User: The target is a thioesterase from Roseibacillus, possibly just one domain of it, and the binder is a nanobody.

Target sequence: MAWSYRRQVTFPETDASGRVHFTSVLKWAEEAEHQFLAEKGIAVLTPEGGWPRVGVQCDYRLPFAFGDEFEVELVLAQMGRKSLRWSFRILNVSSDVAAEGEMTTVFVEQGEATEIPQAVRALLDE

Starting nanobody: EVQLVESGGGLVQPGGSLRLSCTTSTSISNFAILGWYRQAPGKQRELVASIFSLGGTSYADSMKGRFTISRDNARNTVFLEMNNLTTEDTAVYYCNALRIISPGVRYDYWGQGTQVTVSS

Where on the target does the nanobody sit?

Reply: It covers strand residues W3 to R7, a helix bearing E31, Q35, A38 and E39, and the following loop around G41. CDR2 meets the strand and helix, CDR1 touches the helix, and CDR3 reaches the loop. Numbering is sequential along each chain, rather than by an antibody scheme. Every structure and outcome here is computed, with no lab measurement behind it.

User: The first design combines I33V in CDR1 with P103L in CDR3. I33 rests on the target's A38 and E39, and P103 on its T46. What happens?

Reply: The pair is predicted to improve binding greatly, and this becomes the running best. V33 keeps A38, L103 reaches the target's F107 and V120, and the binder's I100 gains contact with target G41 and A43. Leucine plausibly finds a hydrophobic patch beyond proline's reach, though the credit cannot be divided between the substitutions.

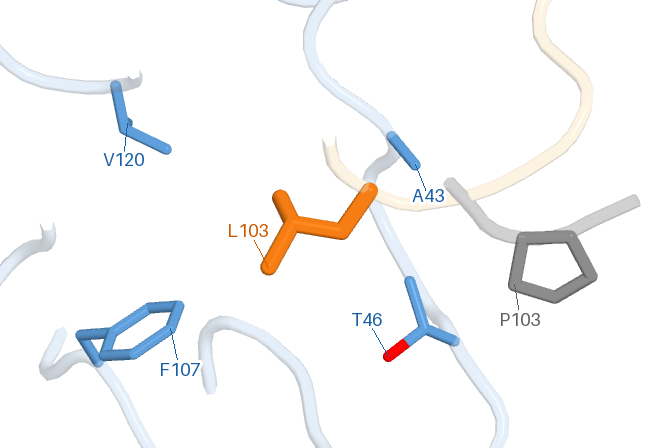
P103L near target A43, T46, F107 and V120, with the old binder laid onto the new pose, the old side chain gray, the new one orange and target residues blue. The close-ups each come from a single predicted structure, whose polar contacts are dashed; only those that persist from model to model count as bonds in the text.

User: Building on that, what about T57H? This CDR2 threonine makes a backbone-to-backbone hydrogen bond with target R6.

Reply: It is predicted to impair binding, so T57 stays. Histidine keeps the hydrogen bond and also lies against R6, so the contacts don't explain the decline.

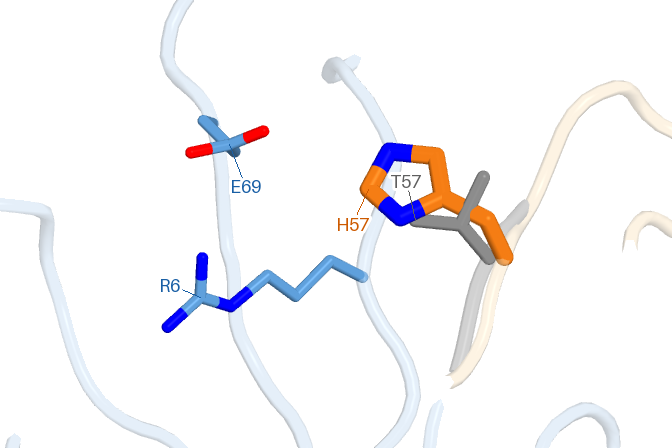
T57H with target R6 and E69.

User: S50 in CDR2 hydrogen bonds to target E39. How does S50R fare?

Reply: The complex is predicted to be strongly destabilized, and the substitution is dropped. No reliable pose emerges. Arginine could pair with glutamate in principle, but it is probably too long for a space where serine already reaches E39.

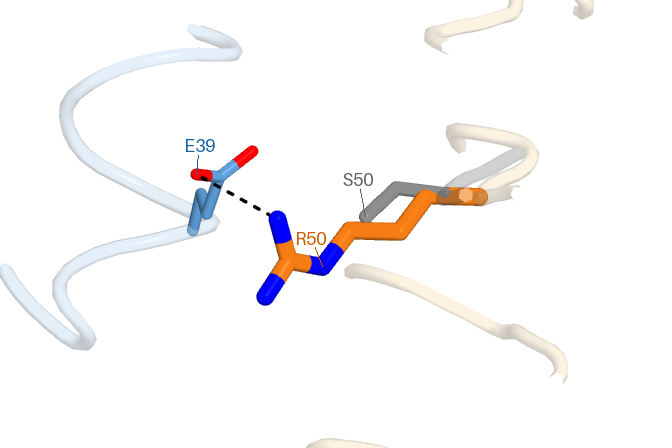
S50R with target E39.

User: In the running best, F52 of CDR2 lies against the target's W3, Y5, Q35 and E39. What does F52G do?

Reply: It is predicted to impair binding, and F52 is kept. The pose shifts: G52 makes a backbone hydrogen bond to Q35, and the binder's S50 and L98 pick up contacts on the target helix. Meanwhile V33 loses target A38, and I100 loses A38 and G41. The new contacts apparently cannot replace an aromatic ring spanning strand and helix.

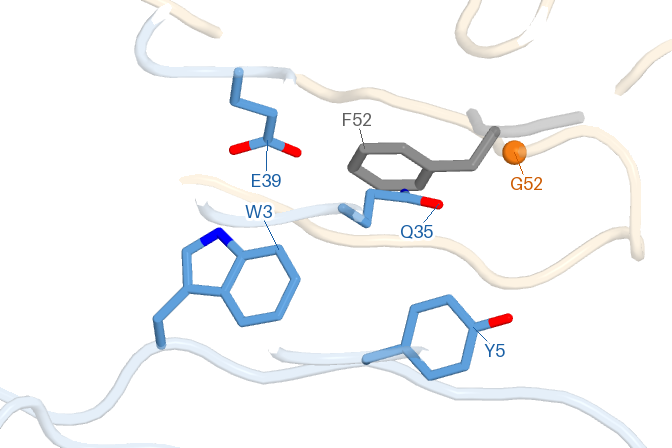
F52G with target W3, Y5, Q35 and E39.

User: Take L54V with S58N, both in CDR2. L54 touches target E31, while S58 sits against target W3 and hydrogen bonds to it and to the backbone of S4.

Reply: A large destabilization of the complex is predicted, so neither is carried forward. V54 touches Q35 instead of E31. N58 still lies on W3, but trades serine's hydrogen bonds for one to E39. Losing those links to the strand may be costly, though this pair alone cannot show it.

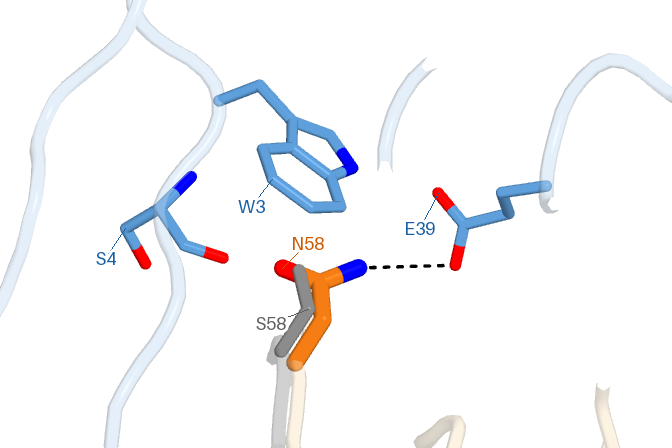
S58N with target W3, S4 and E39.

User: And S58G with L98H? S58 has those bonds to target W3 and S4, and L98 in CDR3 only grazes target A38, E39 and G41.

Reply: Together they are predicted to impair binding severely, and both are discarded. There is no dependable pose to inspect. Glycine has no hydroxyl to offer, and histidine brings a polar ring to the interface, so either could contribute.

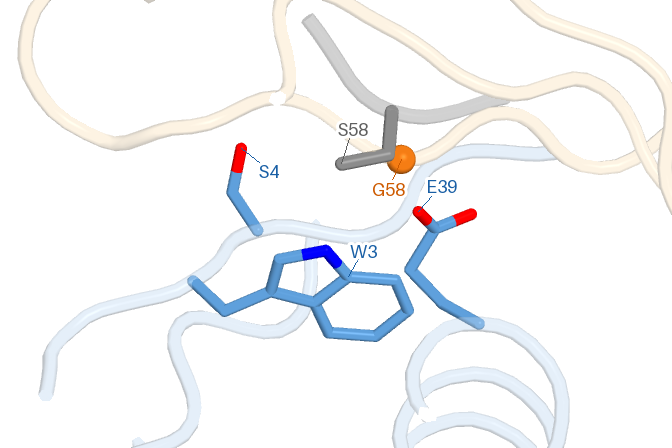
S58G with target W3, S4 and E39.

User: What of L54E with R106F? L54 contacts target E31. In the running best, R106 of CDR3 rests on target G41 and hydrogen bonds to the backbone of K40.

Reply: This design is predicted to destabilize the complex, leaving the running best in place. E54 puts a negative charge near E31. F106 loses the hydrogen bond but touches G41 and L123, and the binder's L103 adds contacts with target A43 and T46. Charge repulsion or the lost bond may outweigh the extra packing.

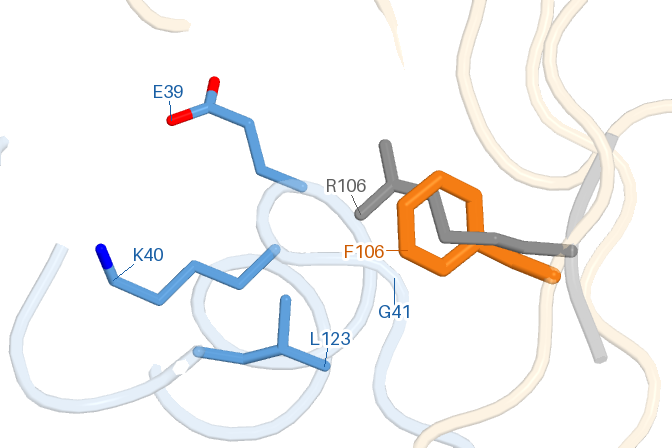
R106F with target E39, K40, G41 and L123.

User: How about F52P, at the ring that meets target W3, Y5, Q35 and E39?

Reply: Binding is predicted to be heavily impaired, so F52 stays. The nanobody has no well-defined pose. Like glycine, proline removes the aromatic surface, and its constrained backbone may also distort CDR2.

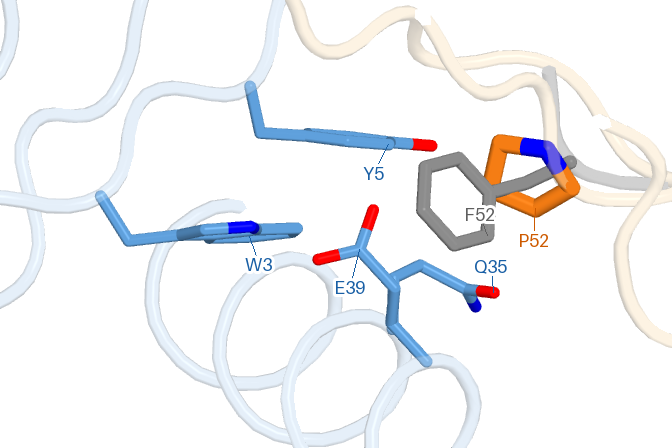
F52P, laid onto the earlier design's pose, with target W3, Y5, Q35 and E39.

User: Another design pairs G56Y with L103Q. G56 in CDR2 just brushes the target's Y5, R6 and R7, and L103 sits on its F107 and V120.

Reply: These are predicted to destabilize the complex sharply, and neither is kept. No trustworthy pose results. Tyrosine may crowd the strand, and glutamine's polar amide may suit the hydrophobic patch poorly, but their effects cannot be separated here.

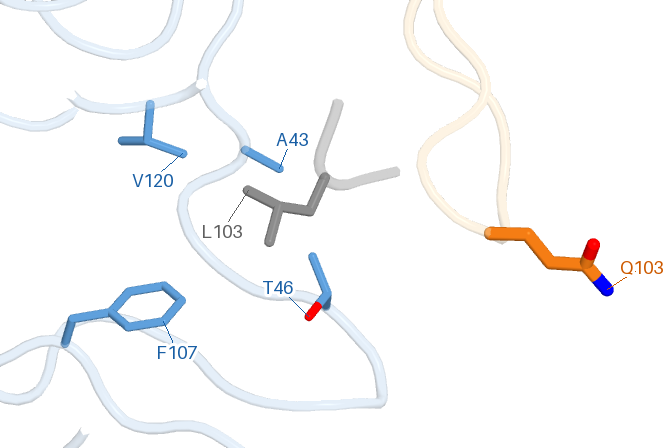
L103Q, laid onto the earlier design's pose, with target A43, T46, F107 and V120.

User: What does T57L do, given T57's backbone hydrogen bond to target R6?

Reply: It is predicted to impair binding greatly and is set aside. The backbone bond survives, as with histidine, so again the contacts offer no explanation. Perhaps threonine, whose branched side chain favors an extended backbone, helps CDR2 hold its shape.

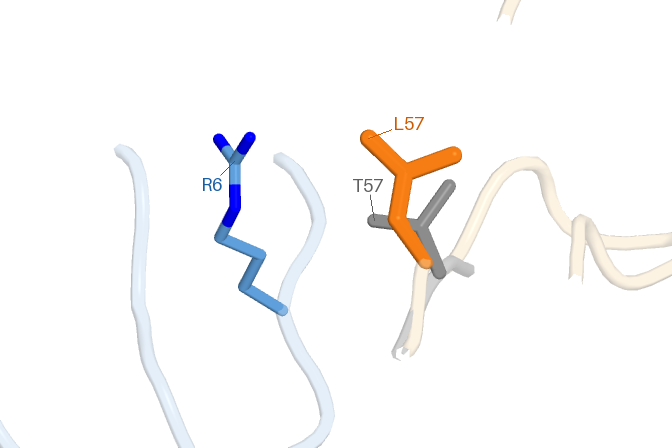
T57L with target R6.

User: Consider S58L with L103F. S58 bonds to target W3 and S4, and L103 contacts target F107 and V120.

Reply: The complex is predicted to be much less stable, so the running best stands. No convincing pose is found. Leucine cannot make serine's side-chain hydrogen bonds, and phenylalanine adds bulk at 103, so either might be responsible.

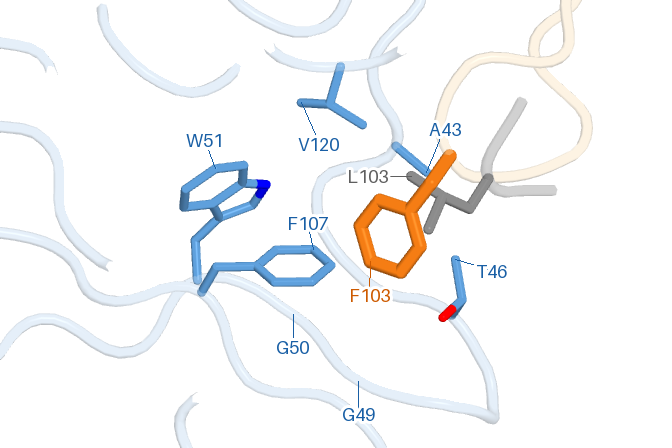
L103F with target A43, T46, G49, G50, W51, F107 and V120.

User: What about S58N alone, replacing the serine bonded to target W3 and S4?

Reply: By itself it is predicted to impair binding severely, and it is not kept. N58 again lies on W3 and bonds to E39, giving up the bonds to the strand. It could therefore account for the earlier result with L54V. Polarity seems insufficient here without serine's short reach.

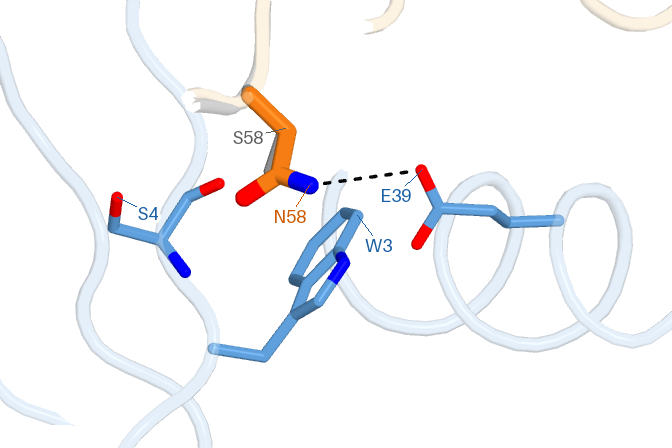
S58N on its own, with target W3, S4 and E39.

User: And S58L alone, at that same contact with target W3 and S4?

Reply: This is predicted to destabilize the complex greatly, so S58 remains. The pose is unresolved even without L103F. Every design that replaces S58 fares much worse, which suggests that a small hydroxyl group anchors CDR2 to the strand.

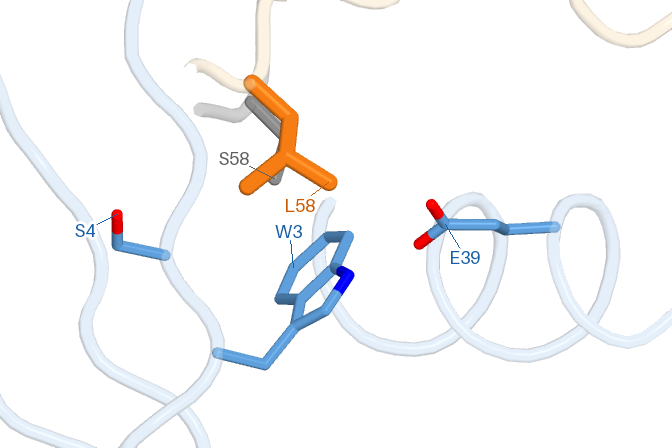
S58L with target W3, S4 and E39.

User: The binder's Y107, in CDR3, has no lasting contact with the target. What does Y107E do?

Reply: It is predicted to improve binding and joins I33V and P103L in the running best. E107 makes no lasting contact either, so the interface doesn't explain the gain. An indirect effect on the shape or charge of CDR3 is possible.

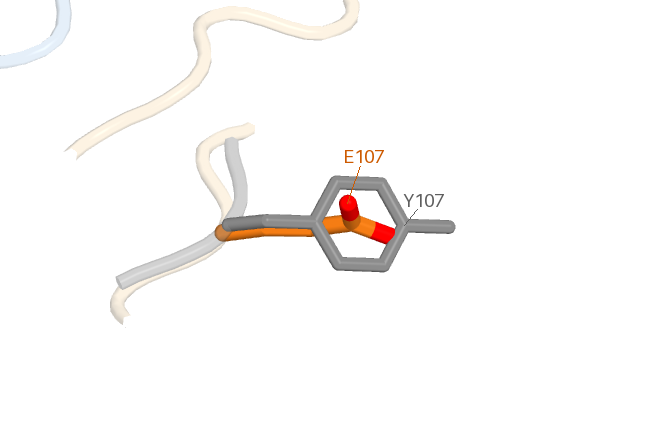
Y107E, with no target residue close enough to be drawn.

User: On that new background, how does L54I fare, where leucine touches target E31?

Reply: Predicted binding is essentially unchanged, and L54 is retained. Isoleucine keeps E31 and adds Q35. A nonpolar side chain of the same size seems to serve equally well, and the added contact brings no evident benefit.

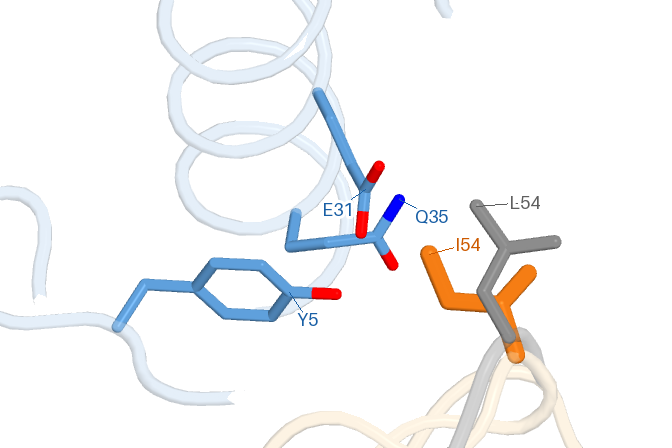
L54I with target Y5, E31 and Q35.

User: G104 in CDR3 makes only glancing contact with target G41, V120 and L123. What about G104T?

Reply: It is predicted to stabilize the complex and is carried into the running best. T104 nestles against the target's helical A119, V120 and L123, and the binder's L103 gains a backbone-to-backbone hydrogen bond with target A43. Threonine probably fills space that glycine leaves empty, and may also steady the loop.

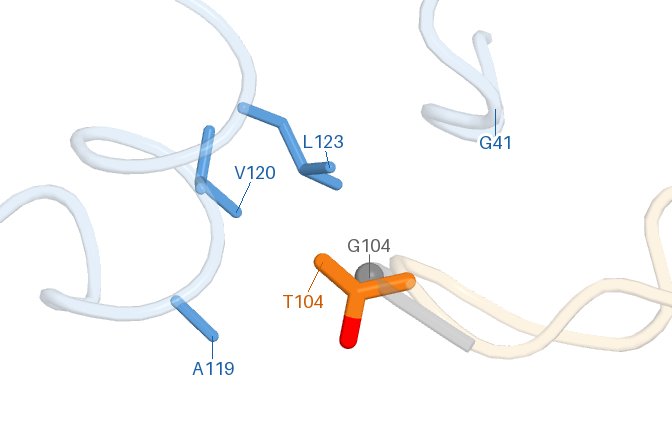
G104T with target G41, A119, V120 and L123.

User: With L103 now bonded to the backbone of target A43 and resting on F107 and V120, what does L103F do alone?

Reply: Binding is predicted to be impaired, so L103 stays. F103 spreads over the target's A43, T46, G49, G50 and F107, but loses V120 and the backbone bond, while the binder's T104 loses target L123. The larger ring seems to pull CDR3 out of its close fit.

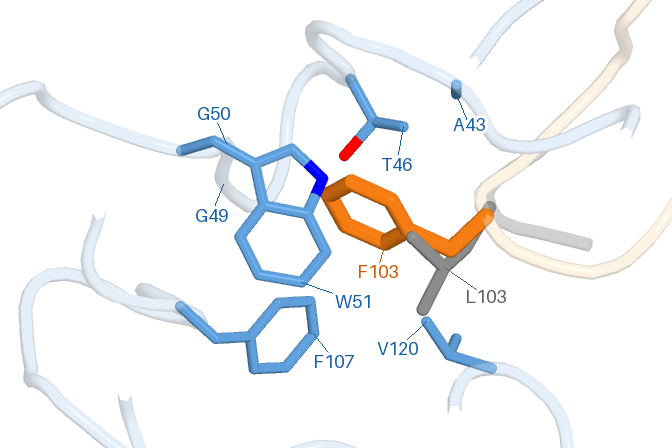
L103F on its own, with target A43, T46, G49, G50, W51, F107 and V120.

User: What about G56I, at the glycine that skims target Y5, R6 and R7?

Reply: It is predicted to destabilize the complex severely, and G56 is kept. No reliable pose appears, as in the design containing G56Y. There may be no room for a bulky side chain, or the CDR2 turn may need backbone angles that favor glycine.

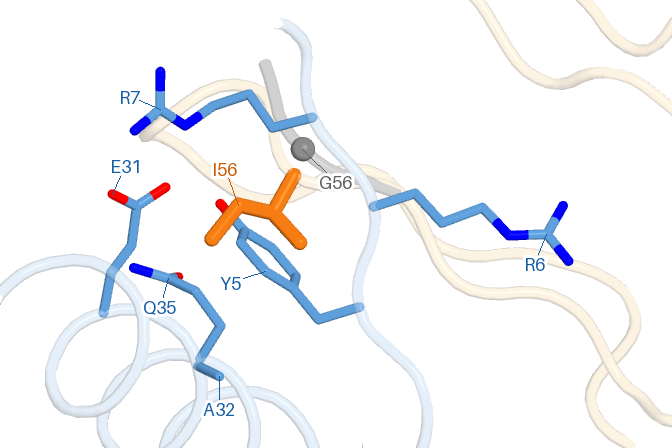
G56I, laid onto the earlier design's pose, with target Y5, R6, R7, E31, A32 and Q35.

User: Which design comes out best overall?

Reply: The one carrying I33V, P103L, G104T and Y107E. It is predicted to bind far better than the starting nanobody, and its interface is modelled with confidence.

Final sequence: EVQLVESGGGLVQPGGSLRLSCTTSTSISNFAVLGWYRQAPGKQRELVASIFSLGGTSYADSMKGRFTISRDNARNTVFLEMNNLTTEDTAVYYCNALRIISLTVREDYWGQGTQVTVSS

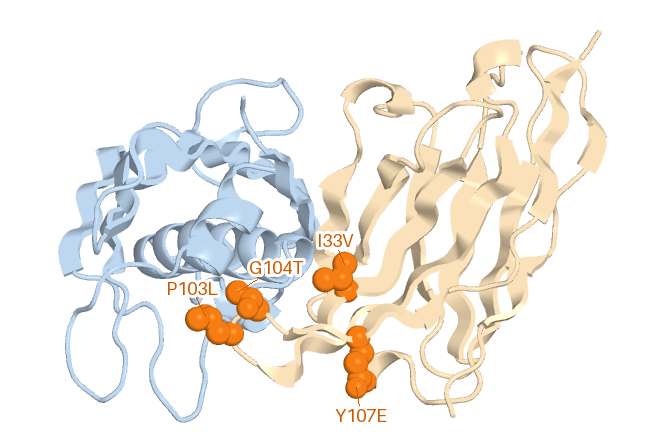
The whole final complex, with the target pale blue, the binder pale orange and side chains that differ from the start as orange spheres.

User: So what does this target want from a binder?

Reply: Along the target's strand and adjoining helix, the predictions favor keeping CDR2 much as it starts. That means small hydroxyl side chains at S50, for target E39, and S58, for target W3 and S4. It also means an aromatic F52 between strand and helix, leucine or isoleucine at 54, glycine at 56, and threonine at 57 beside target R6. The binder's V33 on target A38 and its K64 salt bridge to target E71 are also present, though neither is tested alone.

In CDR3, they favor moderately sized side chains that pack closely: I100 on the target's G41 to A43 loop, L103 on its F107 and V120, and T104 on its A119, V120 and L123. Glutamate is preferred to tyrosine at binder position 107, for unclear reasons.

They disfavor bulk at 50 or 56, removing the ring at 52, replacing T57 or S58, and phenylalanine at 103. A negative charge near target E31 and a polar residue at 103 are also suspect, though each appears only alongside another substitution.